A phenylalanine sat at the heart of this site on a DUF3298 domain-containing protein, touched by both the strand and the third helix of a 92-residue minibinder. Every structure and binding change described here was computed from predicted interfaces rather than measured.

Target: MEYELVISENDTVTKYSYRNLKNEERNMEFSYDKVSKQLVFVFDQFIPSNRTEYLNNEIHKSAFTNYGLKEPYDDGTGPILFNPEYGVLGIGNSYGPDFVYLPNSNLVLTKDVIAELYK

Starting binder: GRRVRIYQVITKNLREIKEGLQELLERYREELPDVDEEEREEAKELIEELEEIIEELEKRDEEDYPGYDWLPVPLKLRKLIRKMPKRLRRRR

Backbone model:
């Protein structure tokens, strides 16, 4: 599914707007607070976790950090693989689909990302 | 700002998601009587929203909606679970 990712920033925040080219109801926005180094999605705050960073030069030149809910809930969103230059690479969900965001549609890389997301 | 083309890929099919949501709904219905009286009406409303989400998904077919077109359902679901009383959210 094709999205236009618009990355905009000011001194304190970088915003990642994922715009669905076919359906605006599917748009999503993430915010990264450069000071606190927290990722915000909807009403939830995410911080770096102990999980292993993910580096794959086929996707991006620098590593993705695994983020988890600052205040975990059993049914909450996460984990999230994120890099400030790239944006969100993967999102895990307990009761919904897992999402992967790649420069080209690639099922093999998608499976690799999901494996690393939950590792 | 910088603009980049990106592709979303989904790893669960519609059937698996419907099954998971049905199980969640059953759990919420079974546990609703254990919710504090002050929160019970709000919990009932949220359960009804979950029922509506499931009904919308039941109308869809993988052939009519290749697995990438139903993303608003996950966003609504995240908001719903975030609002659910703590008693119902205790799984982790």
């Amino acid at each position: 599914m094709e999205y236009e990712l618009v990355i905009s920033e000011n001194d304190t925040v970088t915003k990642y707007s994922y715009r669905n080219l076919k359906n605006e109801e599917r748009n999503m926005e993430f915010s990264y607070d450069k000071v606190s180094k927290q990722l915000v999605f909807v009403f939830d705050q995410f911080i770096p976790s102990n999980r292993t960073e993910y580096l794959n030069n086929e996707i991006h030149k620098s590593a993705f950090t695994n983020y988890g809910l600052k205040e975990p809930y059993d049914d909450g969103t996460g984990p999230i693989l994120f890099n400030p230059e790239y944006g969100v690479l993967g999102i895990g969900n307990s009761y919904g689909p897992d999402f992967v965001y790649l420069p080209n549609s690639n099922l093999v890389l998608t499976k690799d990302v999901i494996a690393e997301l939950y590792k | 700002g910088r603009r980049v083309r990106i592709y979303q890929v989904i790893t669960k099919n519609l059937r698996e998601i419907k099954e998971g949501l049905q199980e969640l709904l059953e759990r919420y219905r079974e546990e609703l009587p254990d919710v504090d009286e002050e929160e019970r009406e709000e919990a009932k409303e949220l359960i009804e929203e979950l029922e509506e989400i499931i009904e919308e998904l039941e109308k869809r077919d993988e052939e009519d909606y290749p697995g990438y077109d139903w993303l608003p359902v996950p966003l609504k679901l995240r908001k719903l679970i975030r609002k659910m009383p703590k008693r119902l959210r205790r799984r982790r």

That residue was target F99. The binder's strand paired with target strands beside it, while its first helix covered target Y95. Each step modified the best design so far, called the parent.

## Step 1: I81L

Once I81L was introduced, the predicted interaction stayed about the same. Both isomers rested against target D75 from the third helix, and losing binder R27's salt bridge to that aspartate made little apparent difference. The change was not kept.

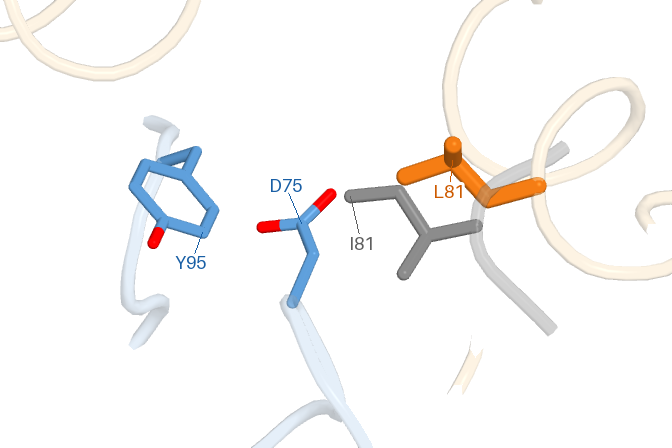
I81L beside target D75 and Y95, with the old side chain gray, the new one orange and target residues blue. Each close-up shows one of several predicted models, with close polar atoms joined by dashes; the discussion ignores those that don't recur across predictions.

## Step 2: Y65F

Y65F left predicted target engagement comparable to the parent's. This loop residue made no lasting contact with the target, with or without its hydroxyl, and the tyrosine stayed.

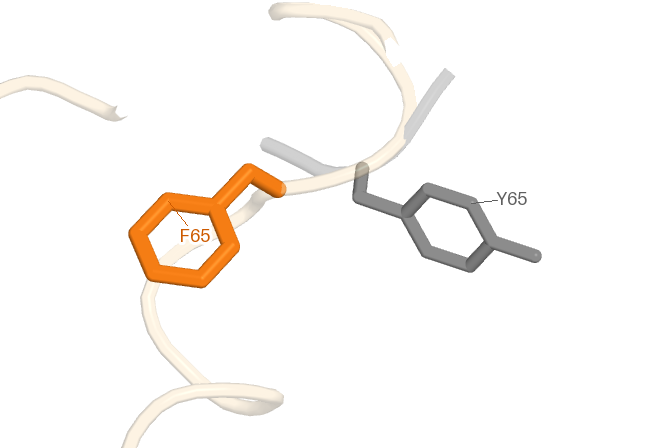
Y65F, with the old binder overlaid on the new pose and no target residue near enough to draw.

## Step 3: R90H

Predicted affinity with R90H showed no real departure from the parent. The tail arginine only grazed target D74, so histidine, which found no steady partner, had little to lose. The parent stood.

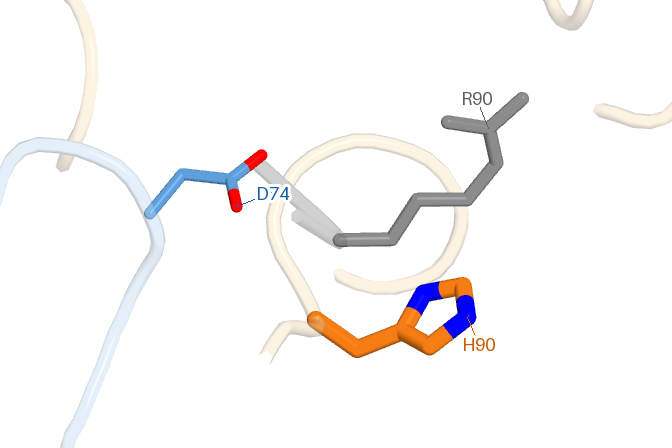
R90H near target D74.

## Step 4: T11R

Consider T11R: it raised predicted affinity above the parent's. Just past the binder's strand, threonine had hydrogen-bonded to target D98 and touched target I114. Arginine formed a salt bridge with that aspartate and hydrogen-bonded to target Y118, plausibly thanks to its charge and reach.

The strand pairing also slid by two residues, so binder R2 partnered target L5 instead of I7. The gain may therefore reflect the whole rearrangement. This became the parent.

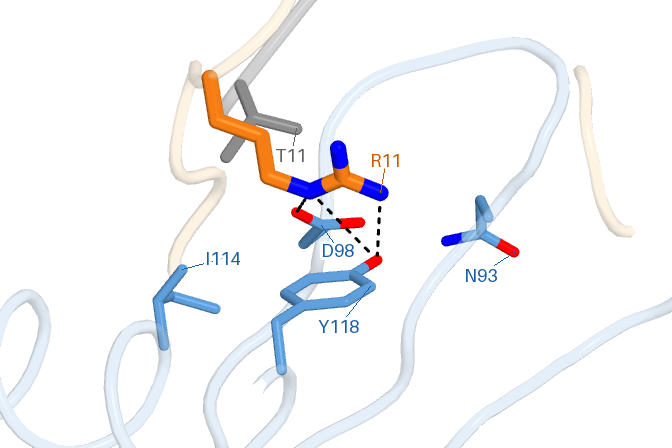
T11R with target D98, I114 and Y118, the old binder overlaid on the new pose.

## Step 5: R5H, R11K and L75A

With R5H, R11K and L75A in place, the binder was predicted to underperform the parent. Histidine traded the strand's salt bridge to target E2 for a hydrogen bond, while lysine preserved the links to target D98 and Y118. In the third helix, alanine gave up leucine's hydrophobic contact with target M28 and F41. Either loss could have mattered, and the set was dropped.

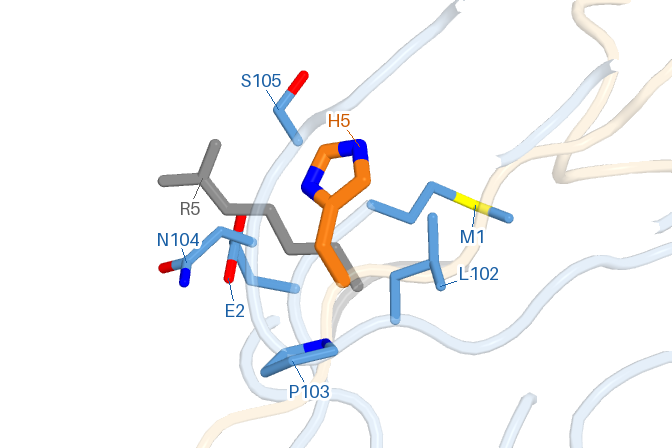
R5H among target M1, E2, N104 and S105.

## Step 6: Y7R, R11K and L24H

Once Y7R, R11K and L24H were introduced, the predicted interaction weakened sharply, and all were discarded. The binder could not be placed reliably, leaving no new contacts to interpret. In the parent, binder Y7 lay against target S105 and binder L24 against target Y95. Charged or polar replacements may have suited those spots poorly.

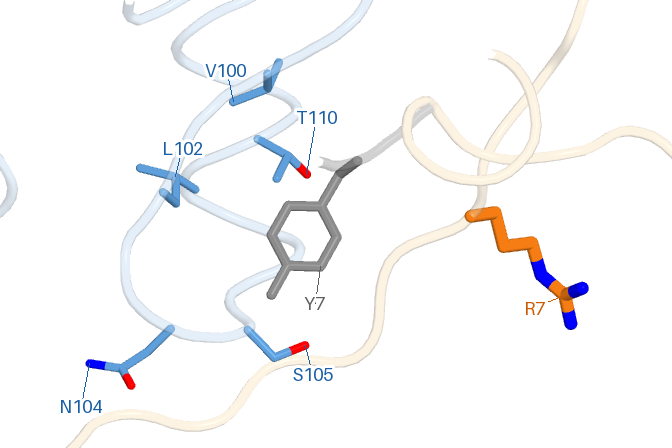
Y7R overlaid on the parent's pose, near target V100, L102 and S105.

## Step 7: R2F, V9H and W70V

Together, R2F, V9H and W70V reduced predicted engagement. On the strand, phenylalanine lost arginine's hydrogen bond to the backbone of target Y86, and histidine met target T110 where valine had met I114. The smaller side chain at binder position 70 still reached target P97. The strand slipped back to its starting alignment, though no single change could be blamed. None was kept.

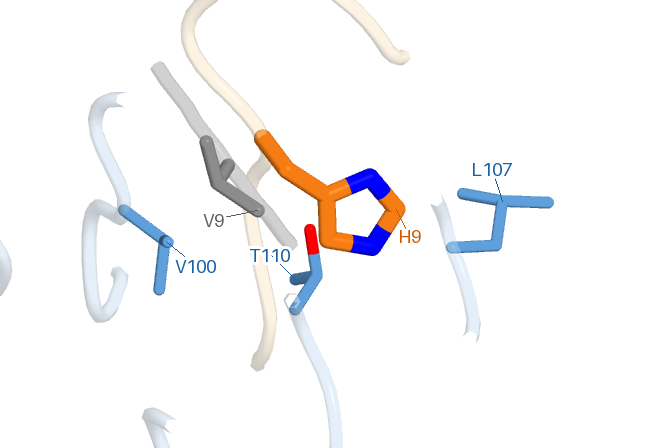
V9H with target V100, L107 and T110, the old binder overlaid on the new pose.

## Step 8: R2K, P72I and L75M

Predicted affinity declined with R2K, P72I and L75M. Lysine retained the charge but not the contact with target Y86, and the strand again reverted. In the third helix, isoleucine lost proline's contact with target R26, while methionine touched target V42 instead of M28 and F41. Disturbing either region could explain the decline, and the parent remained.

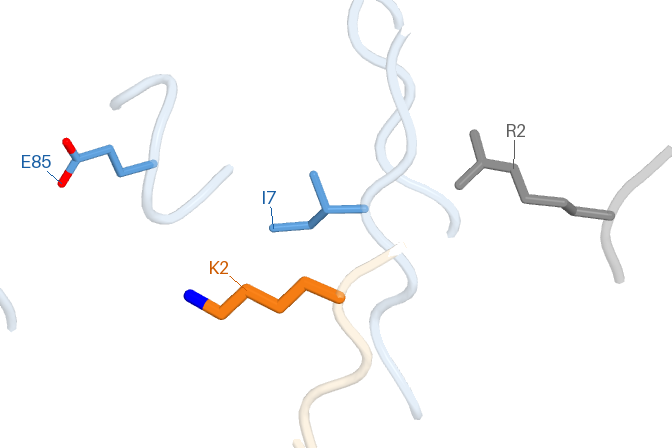
R2K with target I7 and E85, the old binder overlaid on the new pose.

## Step 9: P74F

Consider P74F, which raised predicted affinity far above the parent's. Proline in the third helix had touched only target N93, whereas phenylalanine also reached target F41 and F99. Its ring probably filled space between those aromatic side chains, and removing a proline may have steadied the helix too. Nearby, binder L71 gained contact with target Y3. P74F was carried forward alongside T11R.

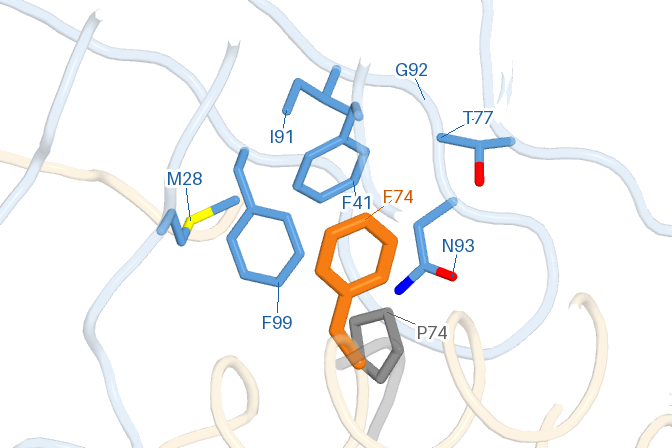
P74F among target F41, I91, N93 and F99.

## Step 10: Y65F

With Y65F in place, the binder was predicted to fall short of its new parent. Neither ring engaged the target steadily. Binder Y7 lost contact with target T110, but the contacts did not clearly explain why a previously neutral change now hurt. It was dropped.

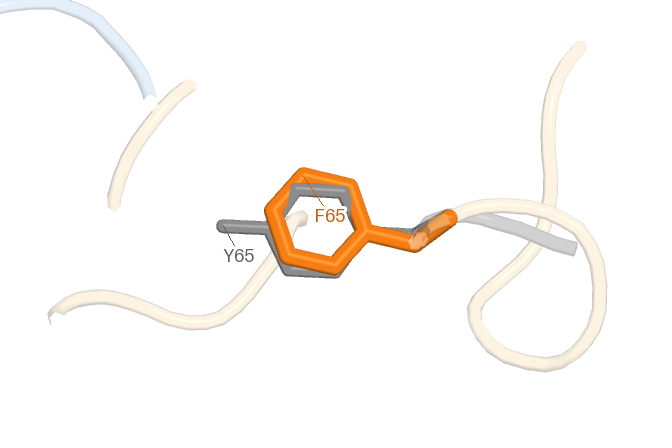
Y65F, with no target residue close enough to show.

## Step 11: F74N, R82L and R92Y

Once F74N, R82L and R92Y were introduced, the modelled interaction weakened greatly. Small, polar asparagine still touched target F99 but lost F41 and N93. Replacing the arginines removed salt bridges from the third helix to target D44 and from the tail to target D74. Packing and charge pairing probably both suffered, and the parent stood.

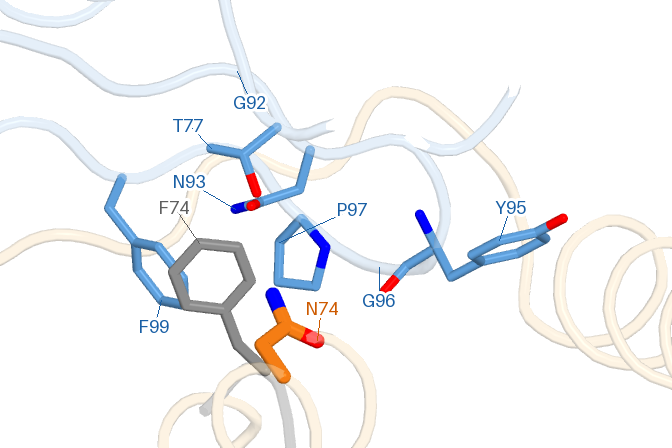
F74N near target T77, N93 and F99.

## Step 12: Y7F, D69N and R90E

The combination of Y7F, D69N and R90E reduced predicted engagement. Phenylalanine lacked tyrosine's hydrogen bonds to the backbone of target N104 and S105, and neutral asparagine gave up a loop salt bridge to target R26. Glutamate found no partner, and its charge may have been unwelcome near target D74. None was retained.

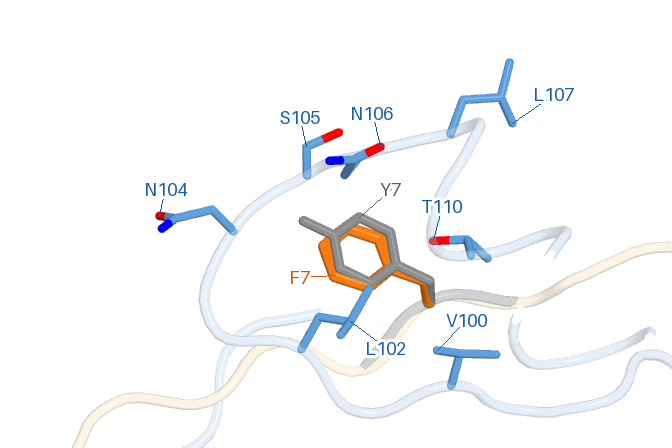
Y7F beside target L102, N104, S105 and T110.

## Step 13: R5K

Predicted affinity with R5K was essentially the parent's. Lysine preserved the backbone pairing with target L102 and still lay against target E2, although the salt bridge disappeared. That bridge seemed dispensable, but the change was not adopted here.

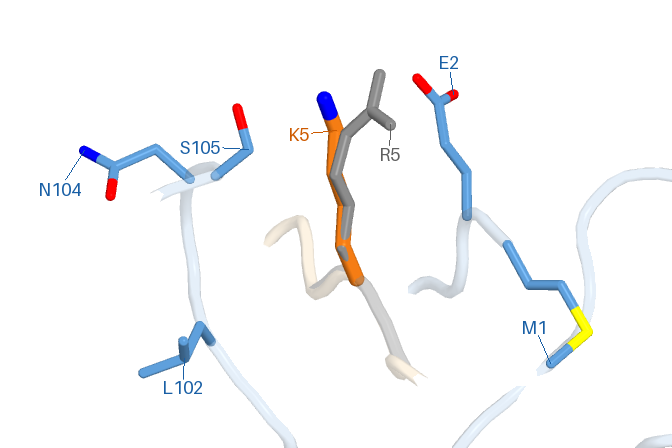
R5K beside target E2 and L102.

## Step 14: R89L

Consider R89L, which neither raised nor lowered predicted affinity appreciably. Both side chains leaned on target Y73, suggesting that this tail contact relied on hydrocarbon more than charge. The arginine stayed.

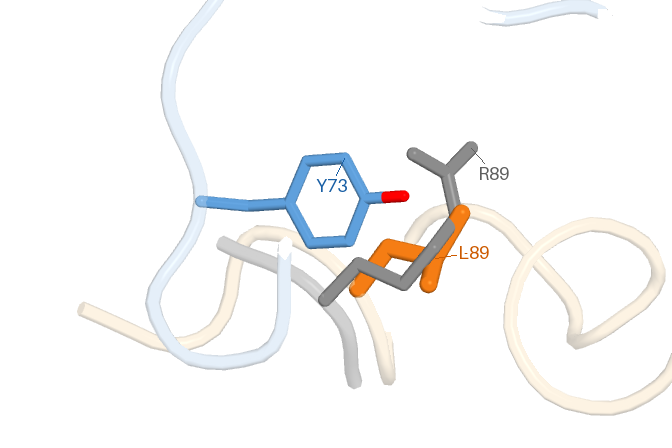
R89L beside target Y73.

## Step 15: L71I

With L71I in place, the binder was predicted to match the parent. Isoleucine covered the same hydrophobic patch of target Y3, M28 and F99, and added target R26. Either branching pattern seemed to fit, and leucine remained.

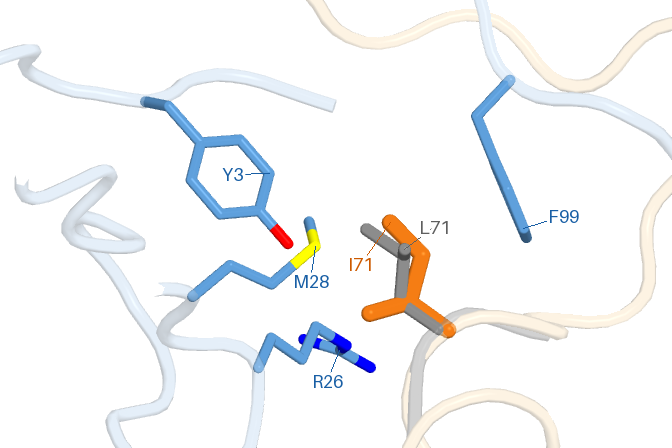
L71I among target Y3, R26, M28 and F99.

## Step 16: R5V, F74I and R78A

Once R5V, F74I and R78A were introduced, the predicted interaction weakened. Valine kept the strand pairing without the salt bridge to target E2. Isoleucine, though hydrophobic, did not reach target F41, and alanine lost arginine's hydrogen bonds to target T77 and the backbone of target D75. Given step 13, the helix changes seemed the likelier causes. The set was discarded.

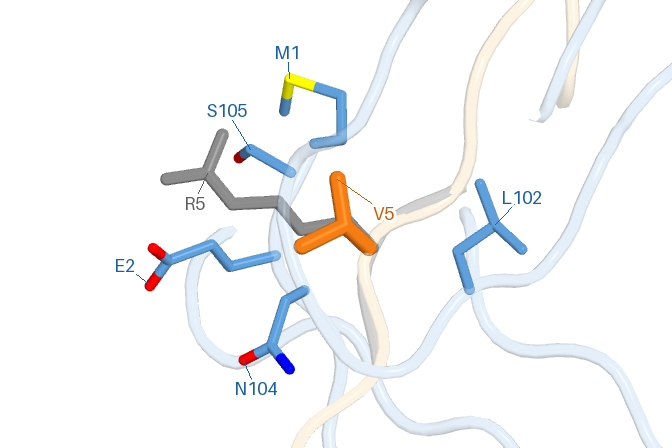
R5V near target E2, L102 and N104.

## Step 17: G1S, R5K and R91P

Together, G1S, R5K and R91P improved predicted engagement. Serine hydrogen-bonded to target E4, which glycine had only brushed, and lysine again gave up the bridge to target E2. Proline, like the arginine before it, hardly touched the target, but binder R89 gained a backbone hydrogen bond to target D74, perhaps because the tail stiffened. Since R5K alone had been neutral, the gain plausibly came from one or both ends of the chain. All three were kept.

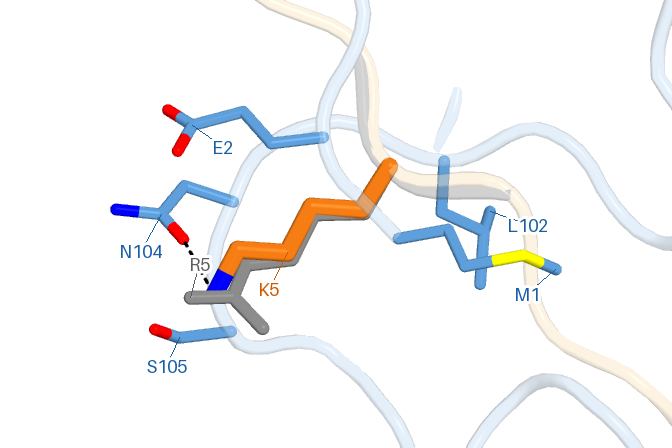
R5K with target M1, E2, L102 and N104.

## What the target wants

The best design combined G1S, R5K, T11R, P74F and R91P. It had a confidently modelled interface and was predicted to bind far better than the start.

Final binder: SRRVKIYQVIRKNLREIKEGLQELLERYREELPDVDEEEREEAKELIEELEEIIEELEKRDEEDYPGYDWLPVFLKLRKLIRKMPKRLRRPR

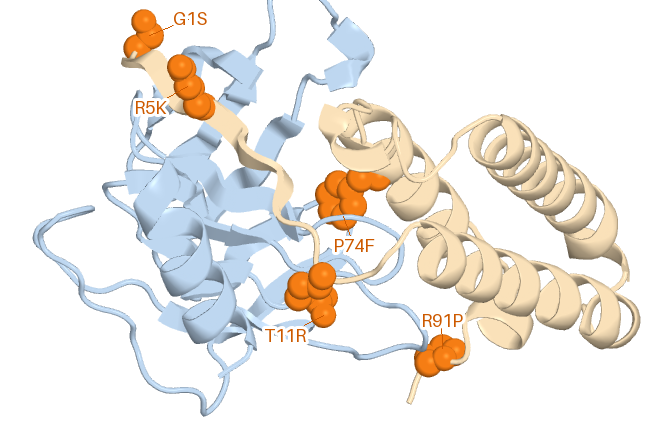
The final complex, with the target pale blue, the binder pale orange and side chains that differ from the start as orange spheres.

The predictions favored, most clearly, an aromatic ring at binder position 74 against target F41 and F99, and an arginine at binder position 11 reaching target D98 and Y118. They also favored designs with the shifted strand pairing, in which binder R2 met target Y86.

Other preferences were less certain because they came from combined changes. On the binder, these were leucine at 75 for hydrophobic packing, tyrosine at 7 and serine at 1 for hydrogen bonding, and proline at 91. They also included aspartate at 69 facing target R26, and arginines at 78 and 82 facing target T77 and D44. Binder position 5 tolerated lysine, 71 isoleucine and 89 leucine.

The predictions disfavored combinations that shrank the binder's side chains at 74 or 75, stripped the charges from 69, 78 or 82, or put charged and polar replacements at 7 and 24.